The starting design was a helical minibinder of 67 residues, set against a bacterial GmrSD restriction endonuclease domain-containing protein, of which the sequence here may be a single domain.

Target: MKRDNDRQTAIILSIETTFEIEHIYARNRNEKENSLTDARNVESLGNKALLEKRINIRASDYRFTDKKKYYEGFTNSKGQIKEGTGVVELLDLTATSADFTENDIIDRYKKMIDR

Starting binder: SRAEFLERILELAVKAINQILRRAKADGTLPTMTKADLAAQVRRVFRARGYSDDDIEYVLENAGLNQ

Predicted structure:
């Protein structure tokens, strides 16, 4: 059954209580494995989105390929449903991109500027 | 620049949304607050600060509150 009832969404927001700025490419990854050629890109608008704090905590500093399940939501090994984000922009990104690297930051920045 | 402007409104959006949610929790209305209710309050805050409807819709879209 497809939810279009705002009450269910409001209940999810009630559980969350806060939003944060998500760095899609995590800040501390820049230093470890796939360093950005321009470190300023980690702070680029193209790397930022709003995200519920509960999900931001779970997604931590993981690679985008691992973060996707936290954005989308998943059922854990105990059968518990972990709700995903309500932020459509992030869900669109997970549906269309396998990974999120510096070129994706740059491309997303351009798209956001052009809106 | 446009980029700096958009970054500023994202930061403002986080503060405004969280303040609205905090108030709704404190006054007991949060469990019945819809996305539409939250969006309406965000629009009011941003309009009061002089932001355009286009910029307000950008904020709402980023927060999953569009329409």
């Amino acid at each position: 059954m497809k939810r279009d009832n705002d009450r269910q969404t409001a209940i999810i927001l009630s559980i969350e209580t806060t939003f944060e700025i998500e760095h899609i490419y995590a800040r501390n990854r820049n230093e470890k494995e796939n360093s950005l050629t321009d470190a300023r890109n980690v702070e680029s608008l193209g790397n930022k989105a709003l995200l519920e704090k509960r999900i931001n905590i779970r997604a931590s500093d993981y690679r985008f390929t691992d973060k996707k399940k936290y954005y989308e939501g998943f059922t854990n090994s105990k059968g518990q449903i972990k709700e995903g984000t309500g932020v459509v922009e992030l869900l669109d990104l997970t549906a269309t991109s396998a990974d999120f690297t510096e070129n994706d930051i740059i491309d997303r920045y351009k798209k956001m500027i052009d809106r | 620049s446009r980029a700096e402007f958009l970054e500023r409104i994202l930061e403002l959006a986080v503060k405004a949304i969280n303040q609205i949610l905090r108030r709704a929790k404190a006054d007991g209305t949060l469990p019945t607050m819809t996305k539409a209710d939250l969006a309406a309050q965000v629009r009011r805050v941003f309009r009061a600060r002089g932001y355009s409807d286009d910029d307000i819709e950008y904020v709402l879209e980023n927060a999953g509150l569009n329409q």

All structures and effects on binding were computed, not measured by experiment.

The binder sat mainly on its first helix. Its R2, A3, L6 and E7 covered a patch formed by target L45, Y109 and I113, while its V14, I17 and L21 lay along target T17, F19, E20, I21 and L50. Binder N18 hydrogen-bonded to the backbone of target F19, and Y58, on the binder's third helix, rested against target M112 and R115.

The first mutant carried A63Q, replacing a third-helix alanine that grazed target F19, L50 and V87. Should it be adopted, the model indicated, the target would be held about equally tightly. The glutamine hydrogen-bonded to the backbone of target L50 and the binder shifted, but the new bond may only have repaid the cost of taking an amide out of water.

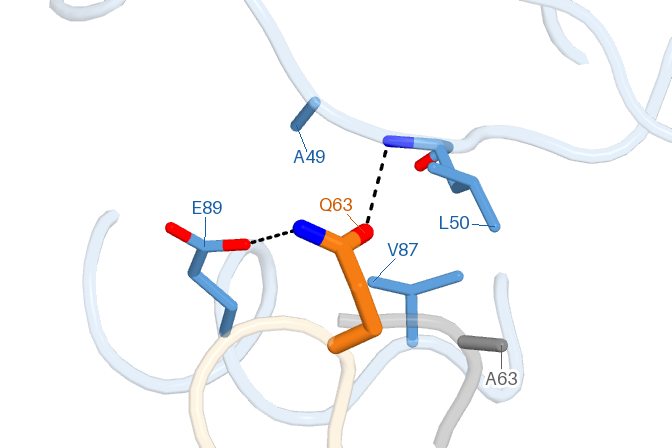
A63Q beside target A49, L50, V87 and E89, with the old side chain gray, the new one orange and target residues blue. Here and below, any dashes link polar atoms that lie close in one sampled model; a bond that most other predictions lack is treated as absent in the text.

In L10H+N18Q+Y58A, the old leucine had brushed target I21, L45 and L50, the asparagine had met target T18 and F19, and the tyrosine had lain on target M112 and R115. On this prediction, the changes would make binding far weaker. No reliable bound arrangement emerged, so the loss could not be traced to particular contacts.

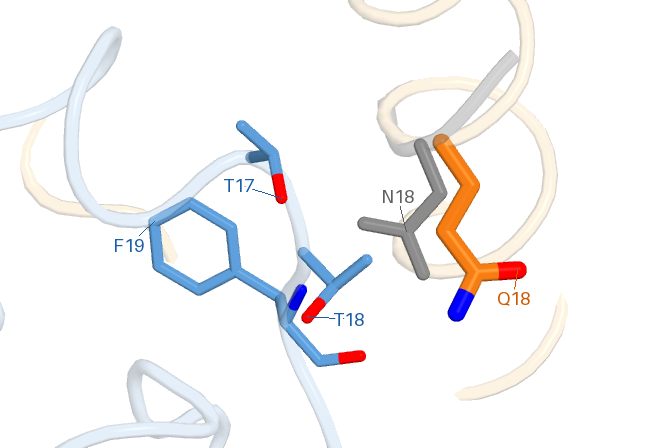
N18Q, laid onto the earlier design's pose, near target T17, T18 and F19.

L10M altered only that leucine, with its light touch on target I21, L45 and L50. The binder with L10M was predicted to roughly match the starting design. Methionine settled against target I21, K48, A49 and L50, so the site appeared to accept a flexible nonpolar chain without rewarding the fuller contact.

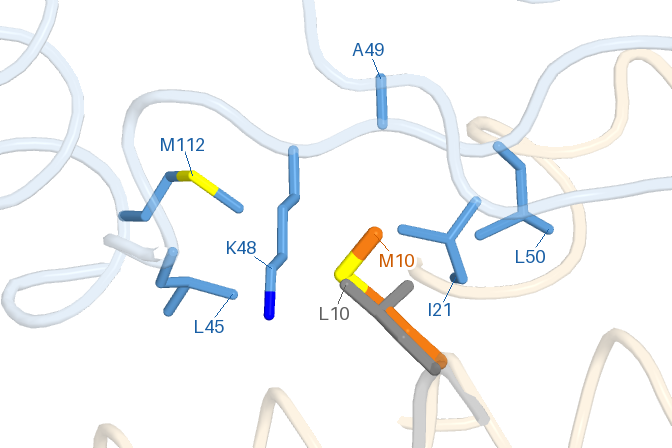
L10M among target I21, K48, A49 and L50.

E7F+L30Y+Y58E replaced the glutamate on target L45, a loop leucine with no steady partner, and the tyrosine on target M112 and R115. Together these changes were computed to disfavor binding. The binder could not be placed with confidence. Putting a charge beside the nonpolar target M112 may have contributed, but that change was not tested alone.

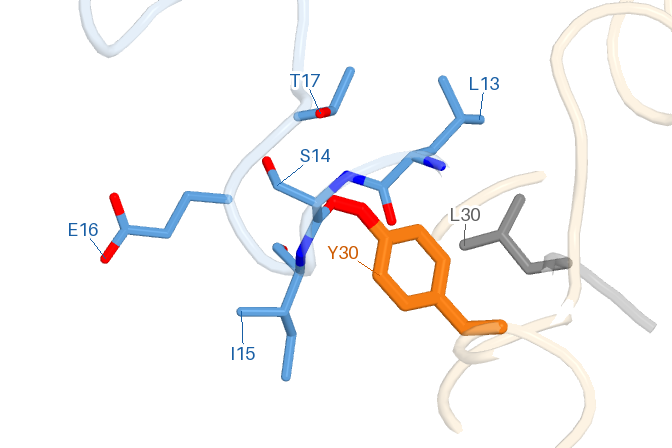
L30Y beside the target stretch from L13 to T17.

D54E lengthened a third-helix aspartate that had no lasting contact with the target. If it were made, predicted binding would probably be untouched. The glutamate kept the same charge and likewise found no partner, and binder R2 left target I113 at no evident cost.

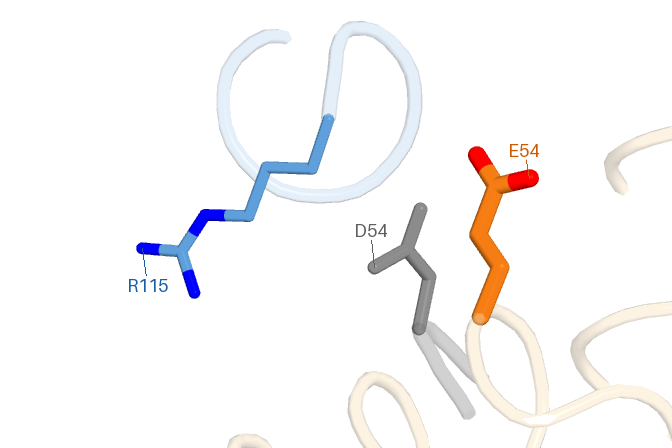
D54E near target R115.

I17S+L30I+A63V changed the isoleucine on target F19, the unengaged loop leucine, and the alanine near target F19, L50 and V87. Should the set be adopted, the target would be expected to be held about as tightly as before. The serine still met target F19, the new isoleucine reached target L13 and S14, and the valine leaned on target L50. These gains may have offset the loss of nonpolar surface at binder position 17.

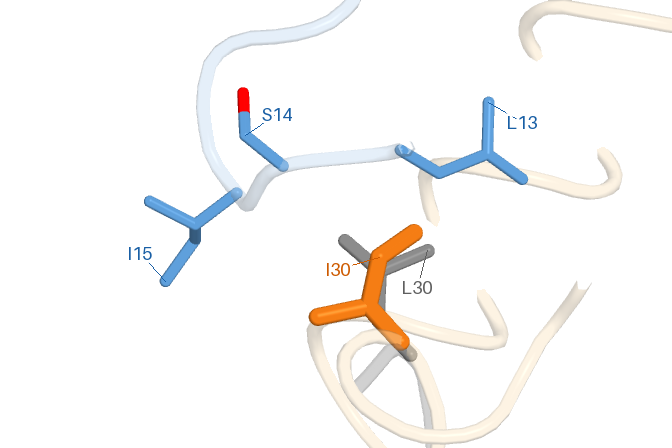
L30I with target L13, S14 and I15.

E7K reversed the charge of the first-helix residue lying on target L45. On this prediction, it would make binding little different. The lysine lay along target S44 and L45 and hydrogen-bonded to the backbone of target E43. Either side chain could presumably offer its hydrocarbon stem to that leucine.

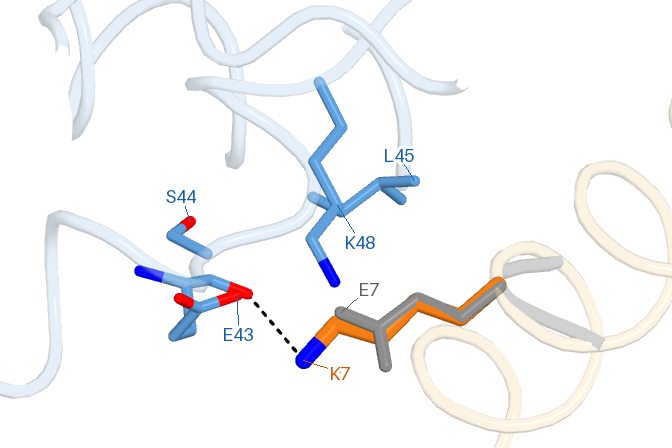
E7K with target E43, S44, L45 and K48.

K25Q replaced a first-helix lysine that had no regular target partner. In the model, this binder performed about as well as the starting design, which was still the best design so far. The glutamine reached target I15 while binder L21 left target T17, possibly an even exchange.

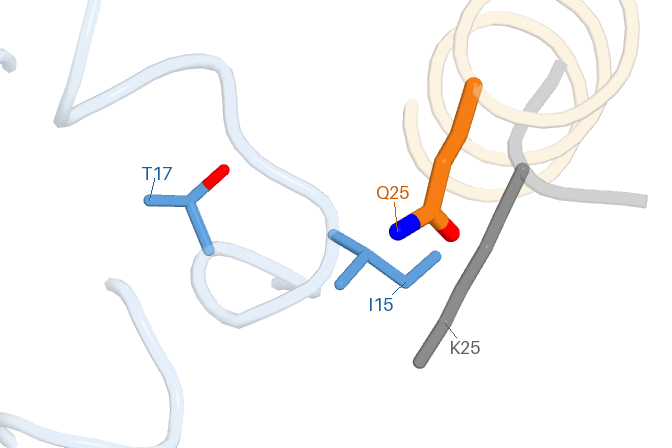
K25Q near target I15 and T17.

L10M+E11H+N62L changed the leucine that brushed target I21, L45 and L50, its unengaged glutamate neighbor, and a third-helix asparagine that skimmed target A49, L50, V87, E89 and R108. These changes within the binding region were predicted to favor binding strongly, and all three were carried forward. The methionine again lay against target I21, K48, A49 and L50, and the histidine joined it on target I21. The new leucine sat loosely by target L50, V87, E89 and M112, and binder L6 also reached target M112. Since L10M alone had been neutral, the gain apparently needed one or both companions. Leucine plausibly suited its largely nonpolar surroundings better than asparagine had.

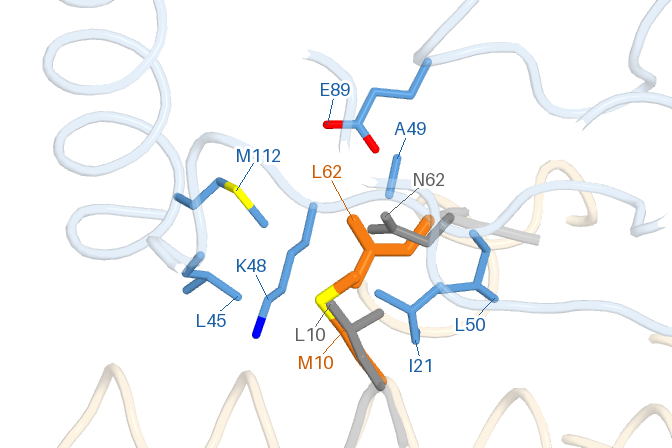
L10M and N62L among target I21, K48, A49, L50, E89 and M112.

A63Q was then made in this new background, where the alanine lightly touched target L50 and V87. If it were kept, predicted binding would probably be severely compromised. The glutamine met target L50 without its earlier hydrogen bond, binder M10 lost target A49, and binder L6 lost target M112. The remodelled interface seemed less able to accommodate a change that had once been harmless.

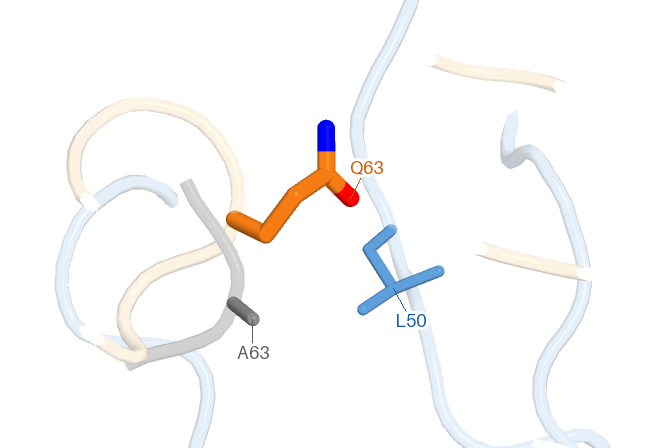
A63Q beside target L50.

E61S replaced a third-helix glutamate that formed a salt bridge with target R115. Should it be adopted, the model indicated, the target would be held more weakly. The short, neutral serine scarcely reached the arginine, making the lost charge pair the likely cause.

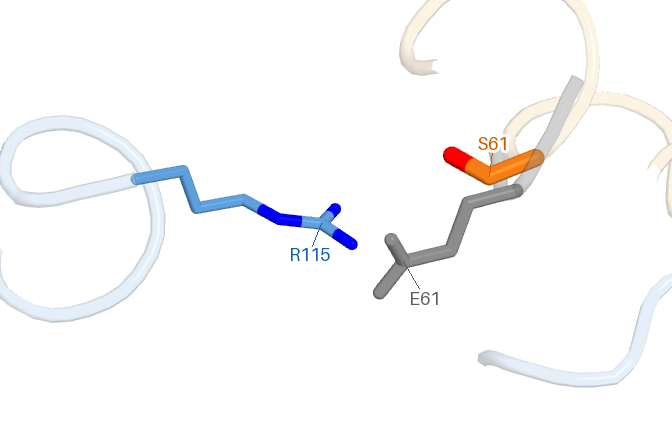
E61S beside target R115.

A3F+H11V+M33N changed the alanine on target Y109, the histidine on target I21, and a loop methionine without a stable contact. On this prediction, the combination would make binding much weaker. Its placement on the target was uncertain. Phenylalanine may have been too bulky for the alanine's site, although no single change could be blamed.

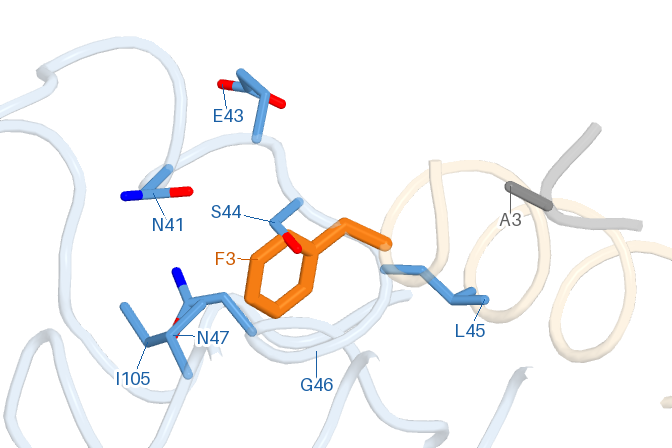
A3F, laid onto the earlier design's pose, near target N41, S44, L45 and I105.

N18R replaced the first-helix asparagine that rested on target T18 and hydrogen-bonded to the backbone of target F19. The binder with N18R was predicted to outbind the best design so far by a wide margin, and the change was retained. The arginine gave up the hydrogen bond and only grazed target T18, so its own contacts did not explain the result. Elsewhere, binder L21, K35 and L62 gained contact with target T18, I12 and M112, respectively, while binder L6 left target I113 and binder V14 left target L50. The benefit may have come from this wider resettling.

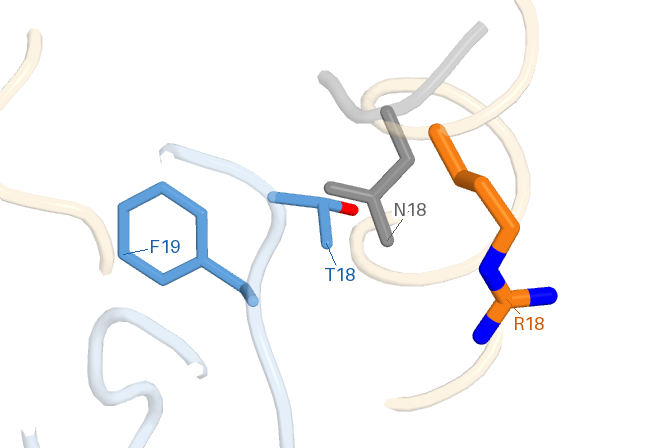
N18R with target T18 and F19.

K25N+L38F+A63G changed unengaged residues in the first and second helices, along with the alanine that now rested on target F19. Together they were computed to disfavor binding strongly. The asparagine and phenylalanine found no partners, the glycine only skimmed the target, and a salt bridge between binder D54 and target R115 was among the contacts lost. Glycine could have both removed packing and loosened the helix, but its share was not isolated.

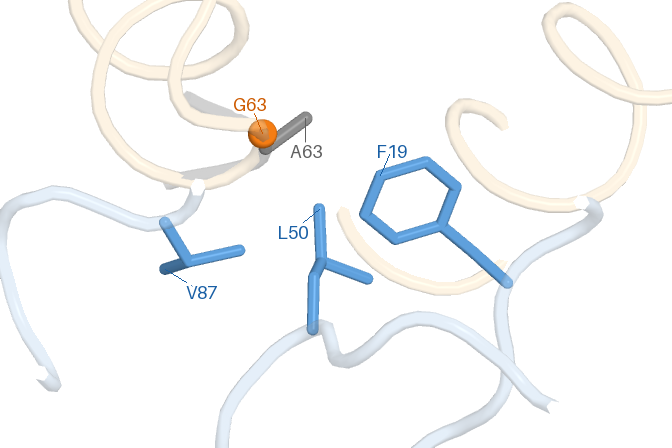
A63G near target F19, L50 and V87.

E57Q neutralized a third-helix glutamate in marginal contact with target R115. If it were made, modelled binding would probably be compromised. The glutamine remained at the fringe of that arginine, while binder H11, L30 and K35 lost target I21, S14 and I12, respectively. The negative charge may have helped attract the arginine even without a salt bridge.

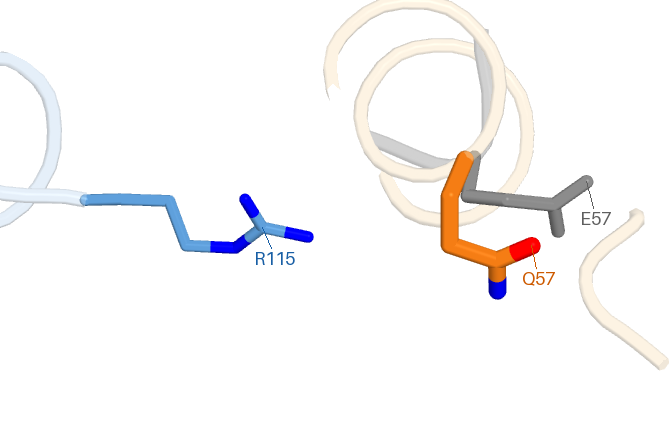
E57Q near target R115.

L6F+V14Y+Y58F replaced the leucine on target L45 and M112, the valine on target F19, E20 and I21, and the tyrosine on target R115. Should these be adopted, the predicted hold on the target would be far weaker. No dependable complex was obtained, although crowding by larger rings under the first helix was one possible cause.

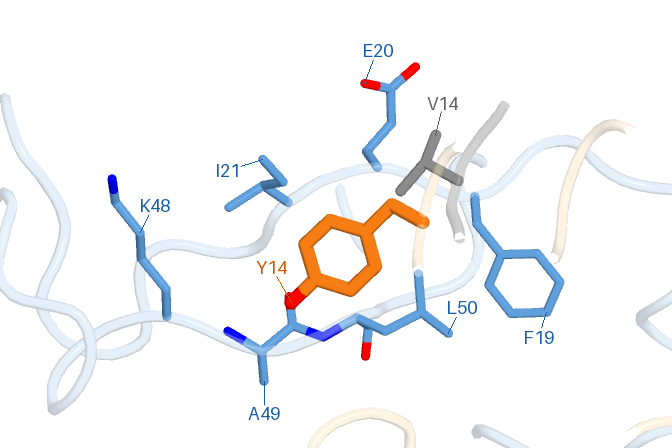
V14Y among target F19, E20, I21 and L50.

R22K+M33D+L62H changed an arginine lying on target I15, the loop methionine that now brushed target T9, and the leucine on target M112. On this prediction, they would make binding much weaker. The binder's position could not be resolved. A polar histidine may have suited the nonpolar patch poorly, but the other changes could also have mattered.

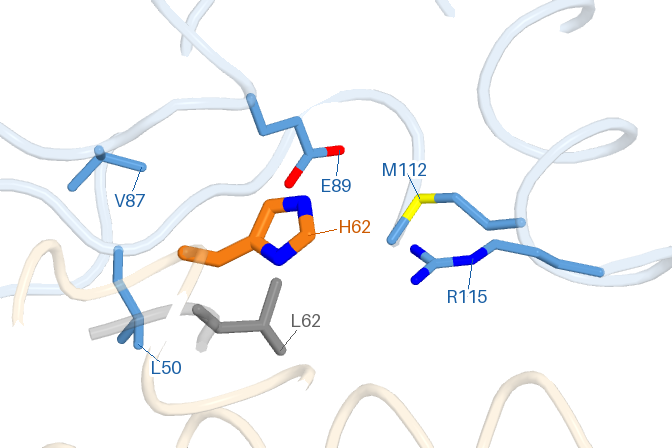
L62H among target L50, V87, E89, M112 and R115.

L62G removed only the leucine side chain that lay on target M112. This binder was predicted to fall far short of the best design so far. Glycine made just glancing contact with target L50 and V87, and binder D54 lost its salt bridge to target R115. The leucine probably supplied both nonpolar bulk and support for the helix.

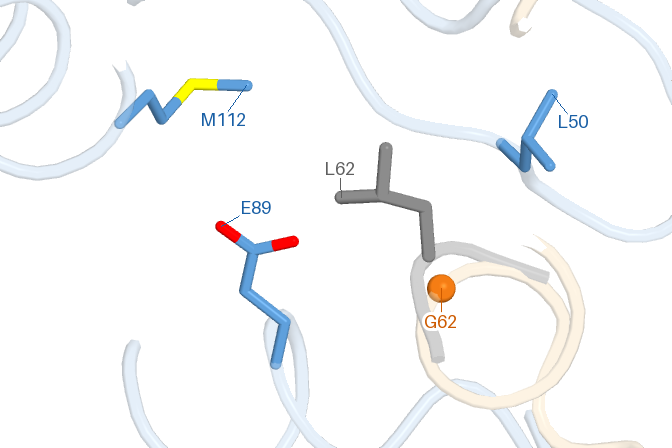
L62G near target L50, E89 and M112.

The best design overall carried L10M+E11H+N18R+N62L. It had a confidently modelled interface and was predicted to bind far better than the starting design.

Final binder: SRAEFLERIMHLAVKAIRQILRRAKADGTLPTMTKADLAAQVRRVFRARGYSDDDIEYVLELAGLNQ

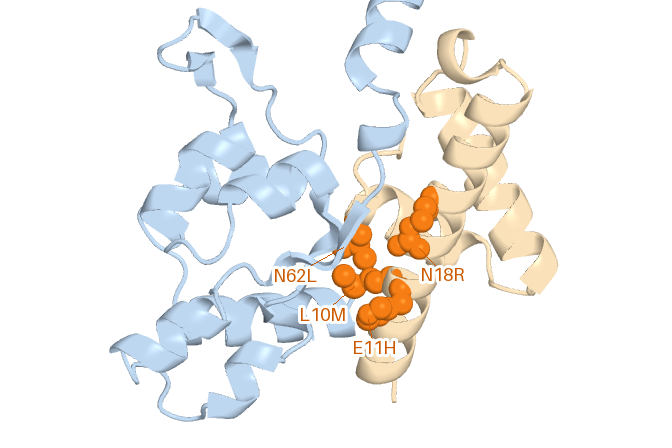
The final complex, with the target pale blue, the binder pale orange and the side chains that differ from the start as orange spheres.

For this target, the predictions favored a first helix with a mostly aliphatic face. Binder L6, M10, V14, I17 and L21 covered the surface around target F19, I21, L45 and L50, with binder H11 alongside. Arginine was strongly preferred to asparagine at binder position 18, apparently for indirect reasons. On the third helix, the predictions favored a substantial nonpolar residue at position 62 against target M112, a small alanine at 63, and acidic residues around target R115, with the clearest evidence at binder positions 57 and 61.

They argued against removing those charges, against glycine at binder position 62, and against glutamine at 63 once the surrounding interface had been remodelled. More tentatively, because the changes came in groups, they discouraged bulky rings at binder positions 3, 6 and 14, histidine at 10 or 62, glycine at 63, and replacement of binder Y58.